# Nanobody variants against YneQ

The target is YneQ from Bacillota.

Target sequence: MAFGISRKELTAWKQKVKAGEVAFLTHFWLDDRFPDCNTVTKAGCIDIQKLVLWGKNYDLPPEWIDQKDGLPHFDLFGEKQKYILEQEGEWQQIERFQL

Starting nanobody, numbered sequentially along the chain: QLQLQESGPGLVKPSETLSLTCTVSGGSVSNVYFFWSWIRQPPGKGLEWIGHISSGGVTKYNPSLENRVTISVDTSKNQFSLKLSSVTAADTAVYYCARAWAGPSREYTFDYRGQGTLVTVSS

Predicted complex (target, then binder):
């Protein structure tokens, strides 16, 4: 279950993704399968080949790309989430969600 | 790359406990994205999911088996294990260990499986 972001933030993320950027959107998320995780970060890009190559840098298999809704993205959670956001300089999201 | 190898006795007596171990190489059982799973195929039948364990030790079992199943993980040996108690001839099957992954909008998806080991329950 996704929550903790505004429609404006979601729209801004979608615009960056459609523009061919690898863009990040963090939100609260609760899933009983992952009881130790309460946030997830979407890392998306409309250019699937670019996203695949980006994911290789972080050992993210291409098969993990979710193409639902026509906006290809990885879902980052657990230890990789903070690490990747740090490497990508996404400090505001790290601070906001206390990662 | 990632390899999963089942080990354990191929013959188990009725009423005893079936015990199998899966050794993982080329990857870590501690990775949060994965669910370390046991599945089986009785002779002439389809695959049956037994259960899984996550890196945090959280288990989920097939309701039809849950009172007889224990799945555990040993991170120091990079292994996970199955114990199935009180076995009968109906538990004769090829047993596979497997890896599944999942995410926010994703059901469990199996991506690697061991070659399987036959366990026969017989006197």
């Amino acid at each position: 279950m996704a929550f903790g972001i505004s429609r404006k933030e979601l729209t801004a993320w979608k615009q960056k993704v459609k523009a061919g950027e690898v863009a990040f959107l963090t939100h609260f998320w609760l899933d009983d399968r992952f009881p130790d995780c309460n946030t997830v970060t979407k890392a998306g890009c409309i250019d699937i080949q670019k996203l695949v190559l980006w994911g290789k840098n972080y050992d993210l298999p291409p098969e993990w790309i979710d193409q639902k809704d026509g906006l290809p993205h990885f879902d980052l959670f657990g230890e990789k989430q903070k690490y990747i956001l740090e490497q990508e300089g996404e400090w505001q999201q790290i601070e906001r969600f206390q990662l | 790359q990632l390899q999963l190898q089942e080990s354990g006795p191929g013959l188990v007596k009725p009423s005893e406990t079936l015990s199998l171990t899966c050794t993982v190489s080329g990857g870590s059982v501690s990775n949060v994205y994965f669910f370390w799973s046991w599945i089986r195929q009785p002779p002439g039948k389809g695959l049956e999911w037994i259960g899984h364990i996550s890196s945090g030790g959280v288990t989920k079992y097939n309701p039809s088996l849950e009172n007889r199943v224990t799945i555990s993980v040993d991170t120091s040996k990079n292994q996970f294990s199955l114990k199935l108690s009180s076995v009968t001839a109906a538990d004769t099957a090829v047993y596979y260990c497997a890896r599944a992954w999942a995410g926010p909008s994703r059901e469990y998806t199996f991506d690697y499986r061991g070659q399987g080991t036959l366990v026969t329950v017989s006197s």

All structures and outcomes here are computational predictions, untested by experiment.

## Tyrosine 33 to glutamate

In the starting design, binder Tyr33 in CDR1 lay against target Trp64, Phe77 and Lys80 and hydrogen-bonded to the backbone of Asp75 and Phe77. Changing it to glutamate weakened the modelled interaction. No reliable pose emerged, plausibly because a charged side chain could not replace the ring among the target's aromatics.

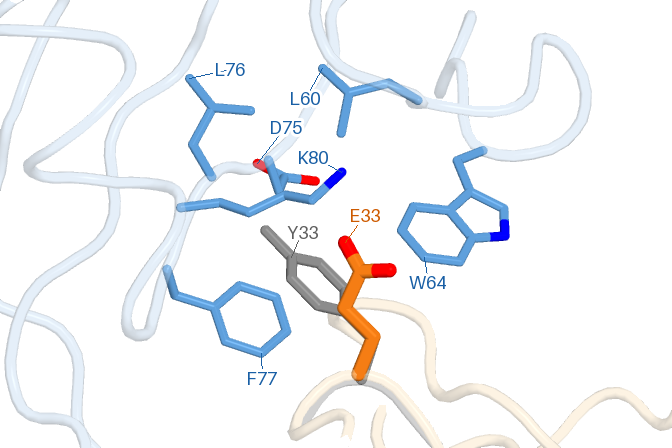
Tyrosine 33 to glutamate, overlaid on the earlier pose, with the old side chain gray, the new one orange and target residues including Trp64, Phe77 and Lys80 blue. In every panel, a dashed line is a polar contact in that particular model; some don't hold up in repeat predictions, and the text doesn't count them.

## Phenylalanine 35 to methionine and valine 58 to aspartate

Binder Phe35 rested on the target's Phe34, and binder Val58 on its Pro35. With methionine and aspartate in their places, the design was predicted to bind more weakly. Its placement was uncertain, and either edit could have disturbed this nonpolar patch.

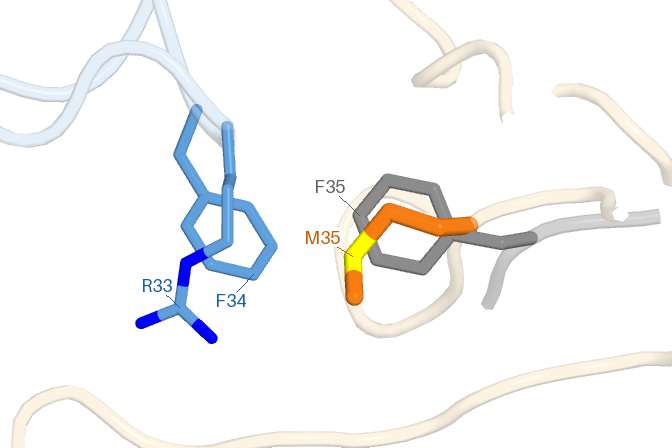
Phenylalanine 35 to methionine, beside target Arg33 and Phe34.

## Tryptophan 101 to arginine and serine 105 to glycine

In CDR3, Trp101 packed against target Glu63 and Trp64, while Ser105 only grazed Asp66 and Lys68. The calculation disfavored this pair of edits and gave no dependable pose. Lost aromatic packing is a reasonable explanation, although this design did not separate the two.

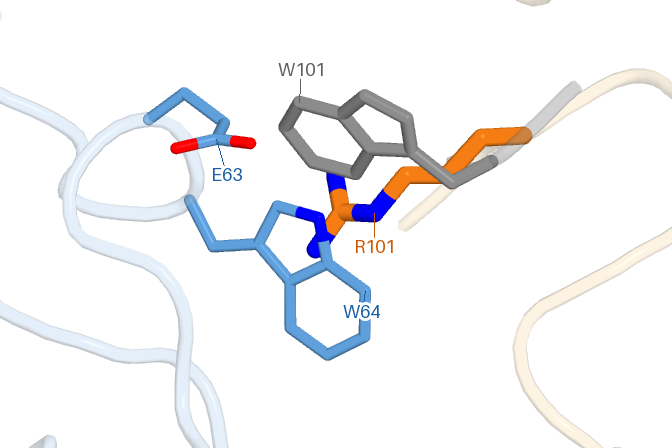
Tryptophan 101 to arginine, near target Glu63 and Trp64.

## Alanine 102 to tryptophan

Binder Ala102 made glancing contact with target Arg33, Phe34 and Phe77. Tryptophan here brought a predicted loss. The nanobody could not be placed with confidence, perhaps because there was too little room for an indole ring.

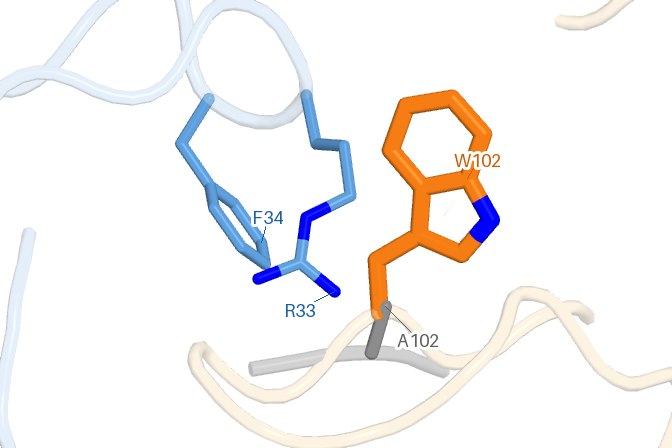
Alanine 102 to tryptophan, with target Arg33 and Phe34.

## Glycine 103 to alanine and arginine 106 to serine

Binder Gly103 and Arg106 both hydrogen-bonded to target Arg33 through their backbones, and Arg106 also bonded to the backbone of target Ile65. The modelled interaction got weaker when both were replaced. No clear pose remained; alanine may have crowded the loop, or serine may have lacked arginine's reach.

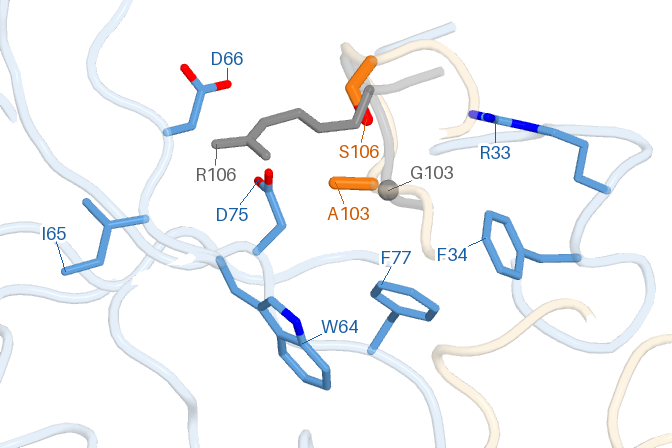
Glycine 103 to alanine and arginine 106 to serine, near target Arg33, Ile65 and Phe77.

## Glycine 103 to tryptophan

This design changed only Gly103, whose backbone bonded to target Arg33. It was predicted to bind more weakly, with no trustworthy pose. Glycine fits tight spaces and unusual backbone angles, and the loop may need either property.

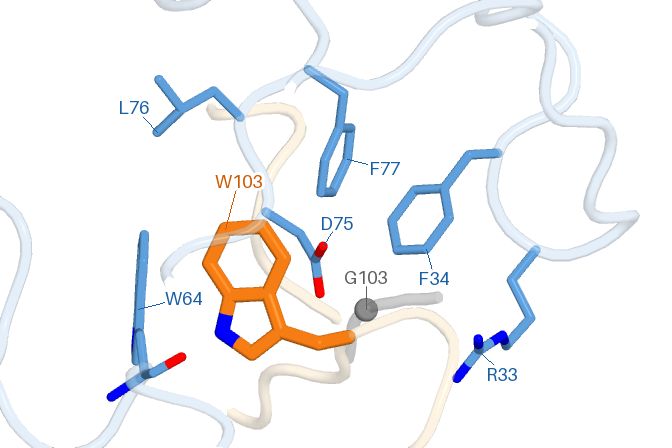
Glycine 103 to tryptophan, among target Arg33, Trp64 and Phe77.

## Glycine 56 to alanine and tyrosine 108 to proline

Gly56 in CDR2 had no consistent contact with the target, while Tyr108 in CDR3 leaned on target Arg33. Together, the edits gave a large predicted gain, and this design replaced the start as the current lead. Ala56 now met target Pro35, whereas Pro108 only brushed Arg33. The methyl group may have added nonpolar packing and proline may have stiffened CDR3, but their contributions were not separated.

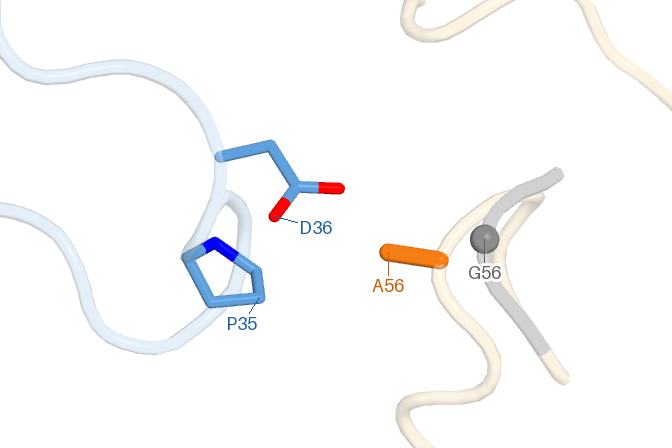
Glycine 56 to alanine, beside target Pro35 and Asp36.

## Alanine 102 to aspartate and proline 104 to asparagine

Binder Ala102 skimmed target Arg33, Phe34 and Phe77, and Pro104 nestled against Trp29, Asp75 and Phe77. The edited design was predicted to bind much more weakly than the current lead. It had no reliable pose, possibly because polar side chains suited these largely aromatic surroundings poorly.

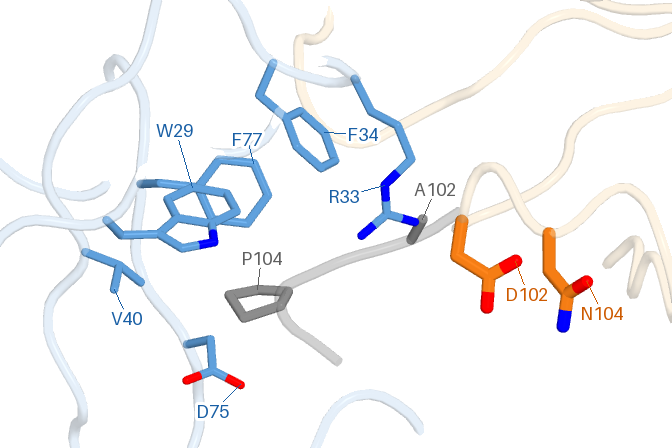
Alanine 102 to aspartate and proline 104 to asparagine, overlaid on the earlier pose near target Trp29, Arg33 and Phe77.

## Phenylalanine 35 to leucine and tryptophan 101 to arginine

In the current lead, Phe35 contacted target Arg33 and Phe34, and Trp101 contacted Glu63 and Trp64. Replacing both rings was strongly disfavored by the calculation. The binding geometry became uncertain, and the loss of either flat packing surface could have been responsible.

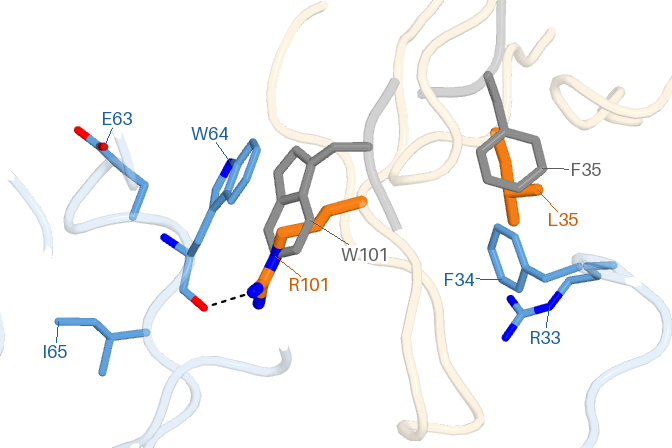
Phenylalanine 35 to leucine and tryptophan 101 to arginine, with target Arg33, Phe34, Glu63 and Trp64.

## Tryptophan 101 to isoleucine and glycine 103 to valine

Branched side chains replaced binder Trp101, which lay on target Glu63 and Trp64, and Gly103, which bonded to Arg33. A large predicted loss followed, without a convincing pose. Isoleucine may have covered too little surface, or valine may have strained the loop.

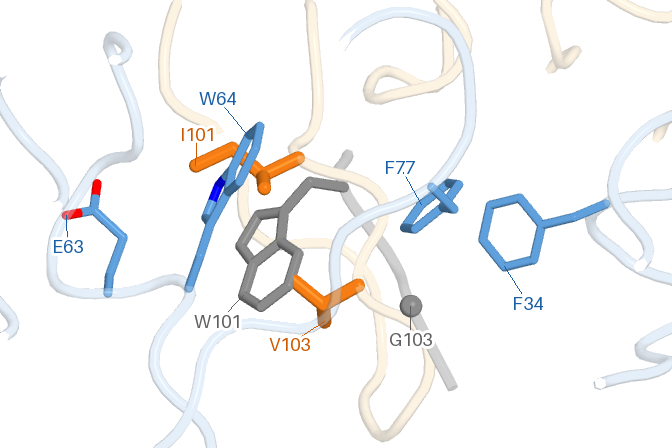
Tryptophan 101 to isoleucine and glycine 103 to valine, near target Phe34, Glu63, Trp64 and Phe77.

## Alanine 56 to serine and alanine 102 to glycine

Binder Ala56 sat against target Pro35, and Ala102 lightly touched Arg33, Phe34 and Phe77. With both edited, the modelled interaction got much weaker. Ser56 kept the Pro35 contact and added a hydrogen bond to target Asp36, while Gly102 no longer reached Arg33. The new bond may not have repaid the cost of removing water from a hydroxyl, or glycine may have loosened CDR3.

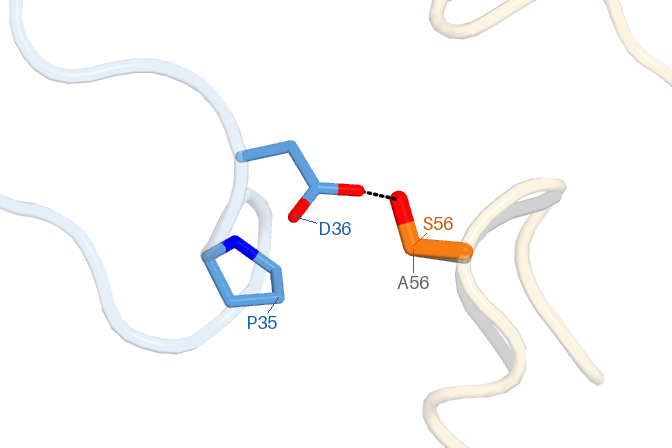
Alanine 56 to serine, beside target Pro35 and Asp36.

## Serine 54 to alanine

Ser54 in CDR2 had only marginal contact with target Arg33. Removing its hydroxyl produced a large predicted loss. Ala54 still grazed Arg33, but binder Pro104 lost its packing against target Phe77. The serine may therefore help position the binding loops, though its own target contacts do not explain the result.

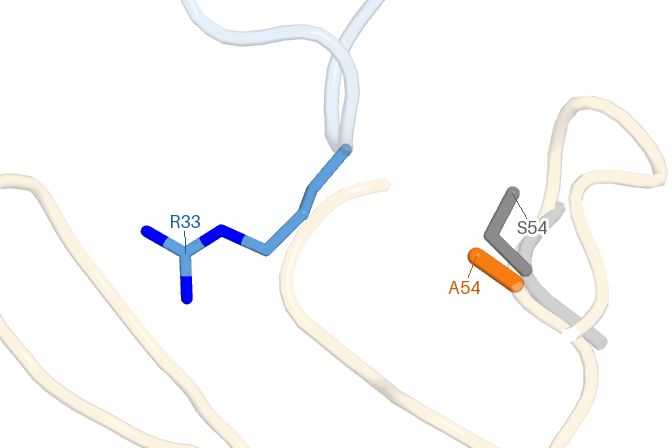
Serine 54 to alanine, near target Arg33.

## Asparagine 31 to aspartate

Asn31 in CDR1 made no persistent contact with the target. The aspartate design was predicted to bind more tightly and became the current lead. Asp31 had no steady partner on the target either, so contacts offer no explanation; an effect on loop shape or longer-range electrostatics is possible.

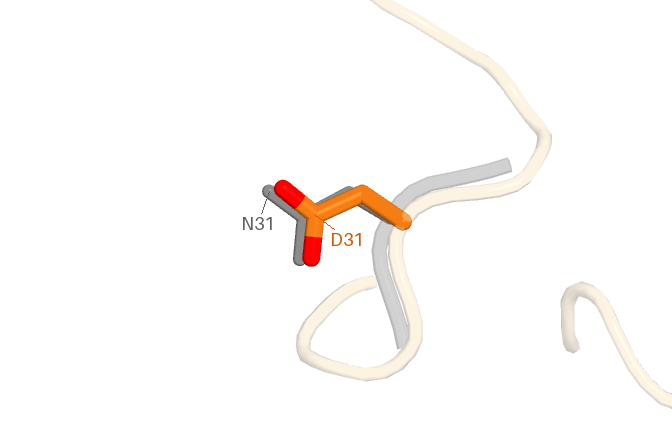
Asparagine 31 to aspartate, with no target residue close enough to show.

## Phenylalanine 35 to histidine and glutamate 107 to aspartate

Binder Phe35 pressed against target Arg33 and Phe34, while Glu107 just reached Arg33. The calculation strongly disfavored the combination. His35 retained only the Phe34 packing, and Asp107 remained at the edge of Arg33. A smaller, more polar ring may have fitted less well, although the shorter acid could also have mattered.

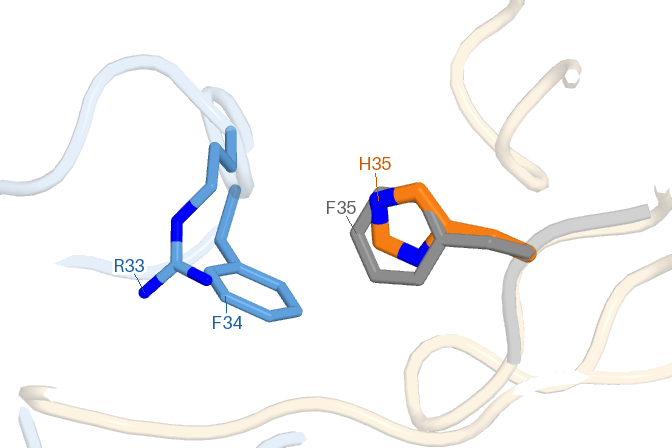
Phenylalanine 35 to histidine, beside target Arg33 and Phe34.

## Proline 104 to histidine

Binder Pro104 was tucked against target Trp29, Asp75 and Phe77. Histidine made the modelled interaction much weaker. It kept the Trp29 and Asp75 contacts and bonded to Asp75 through its backbone, but lost Phe77. Proline's compact shape and rigidity were probably worth more than the added hydrogen bond.

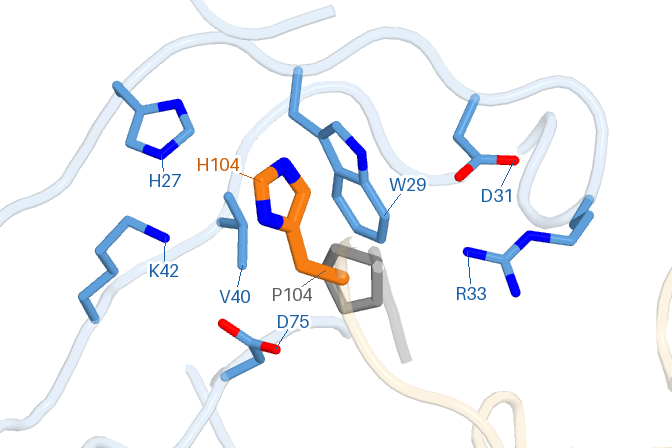
Proline 104 to histidine, among target residues including Trp29, Val40 and Asp75.

## Tryptophan 101 to arginine

Binder Trp101, which packed on target Glu63 and Trp64, was now edited alone. The result was a large predicted loss. Arg101 packed only against Trp64, and binder Arg106 lost its bond to the backbone of target Ile65. Even with a target glutamate nearby, positive charge apparently could not substitute for the broad indole ring.

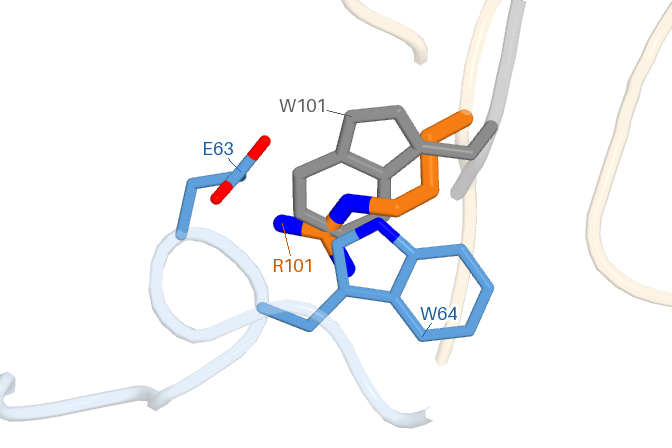
Tryptophan 101 to arginine, beside target Glu63 and Trp64.

## Serine 105 to glycine

In the current lead, Ser105 made only faint contact with target Lys68. Glycine was favored by the calculation, and the edit was kept. Gly105 lightly touched target Arg33 and Lys68, while binder Arg106 moved its hydrogen bond from the backbone of target Ile65 to that of Trp64. Extra backbone freedom may have let the loop settle differently. This suggests that the earlier predicted loss with this edit came from its partner, tryptophan 101 to arginine.

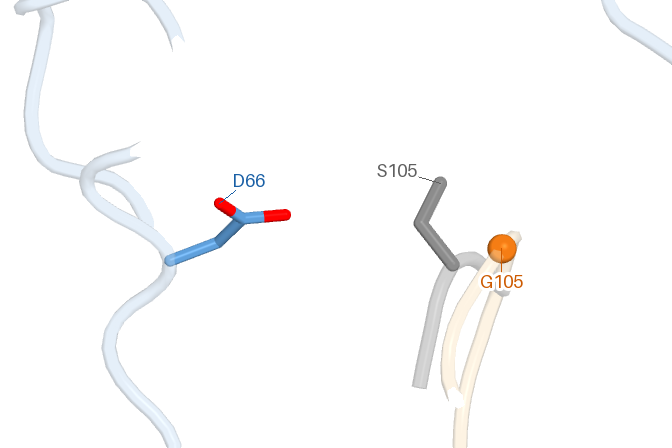
Serine 105 to glycine, near target Asp66.

## The final design and what the predictions favor

The best design overall was predicted to bind much more tightly than the start. It carried asparagine 31 to aspartate, glycine 56 to alanine, serine 105 to glycine and tyrosine 108 to proline.

Final sequence: QLQLQESGPGLVKPSETLSLTCTVSGGSVSDVYFFWSWIRQPPGKGLEWIGHISSAGVTKYNPSLENRVTISVDTSKNQFSLKLSSVTAADTAVYYCARAWAGPGREPTFDYRGQGTLVTVSS

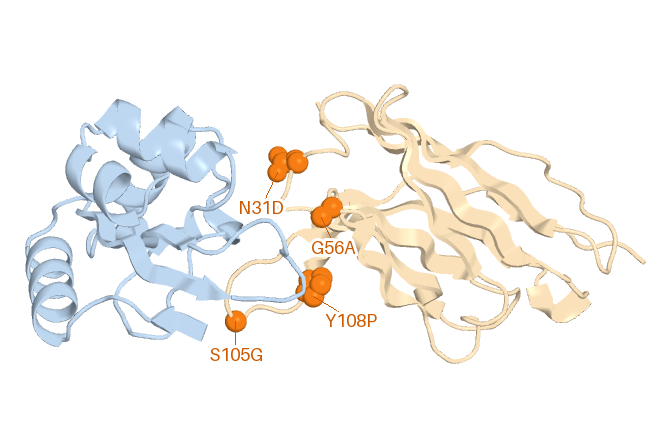
The final complex, with the target pale blue, the binder pale orange and side chains that differ from the start as orange spheres.

The predictions favor large aromatic side chains at the heart of the interface: binder Tyr33 against target Trp64, Phe77 and Lys80, binder Phe35 against Arg33 and Phe34, and binder Trp101 against Glu63 and Trp64. The binder's Val32, Phe34 and Val58 added nonpolar contacts, though none was tested alone.

In CDR3, they favor a small Ala102, glycines at 103 and 105, and Pro104, which finally packed against target Trp29, Val40, Asp75 and Phe77. The backbones of binder Gly103 and Arg106 held target Arg33. Toward the edges, the calculation preferred Asp31, Ser54 and the pairing of Ala56 with Pro108.

They argue against replacing the rings at binder positions 33, 35 and 101, adding bulk at 102 to 104, or trading close packing for an extra hydrogen bond or a seemingly complementary charge.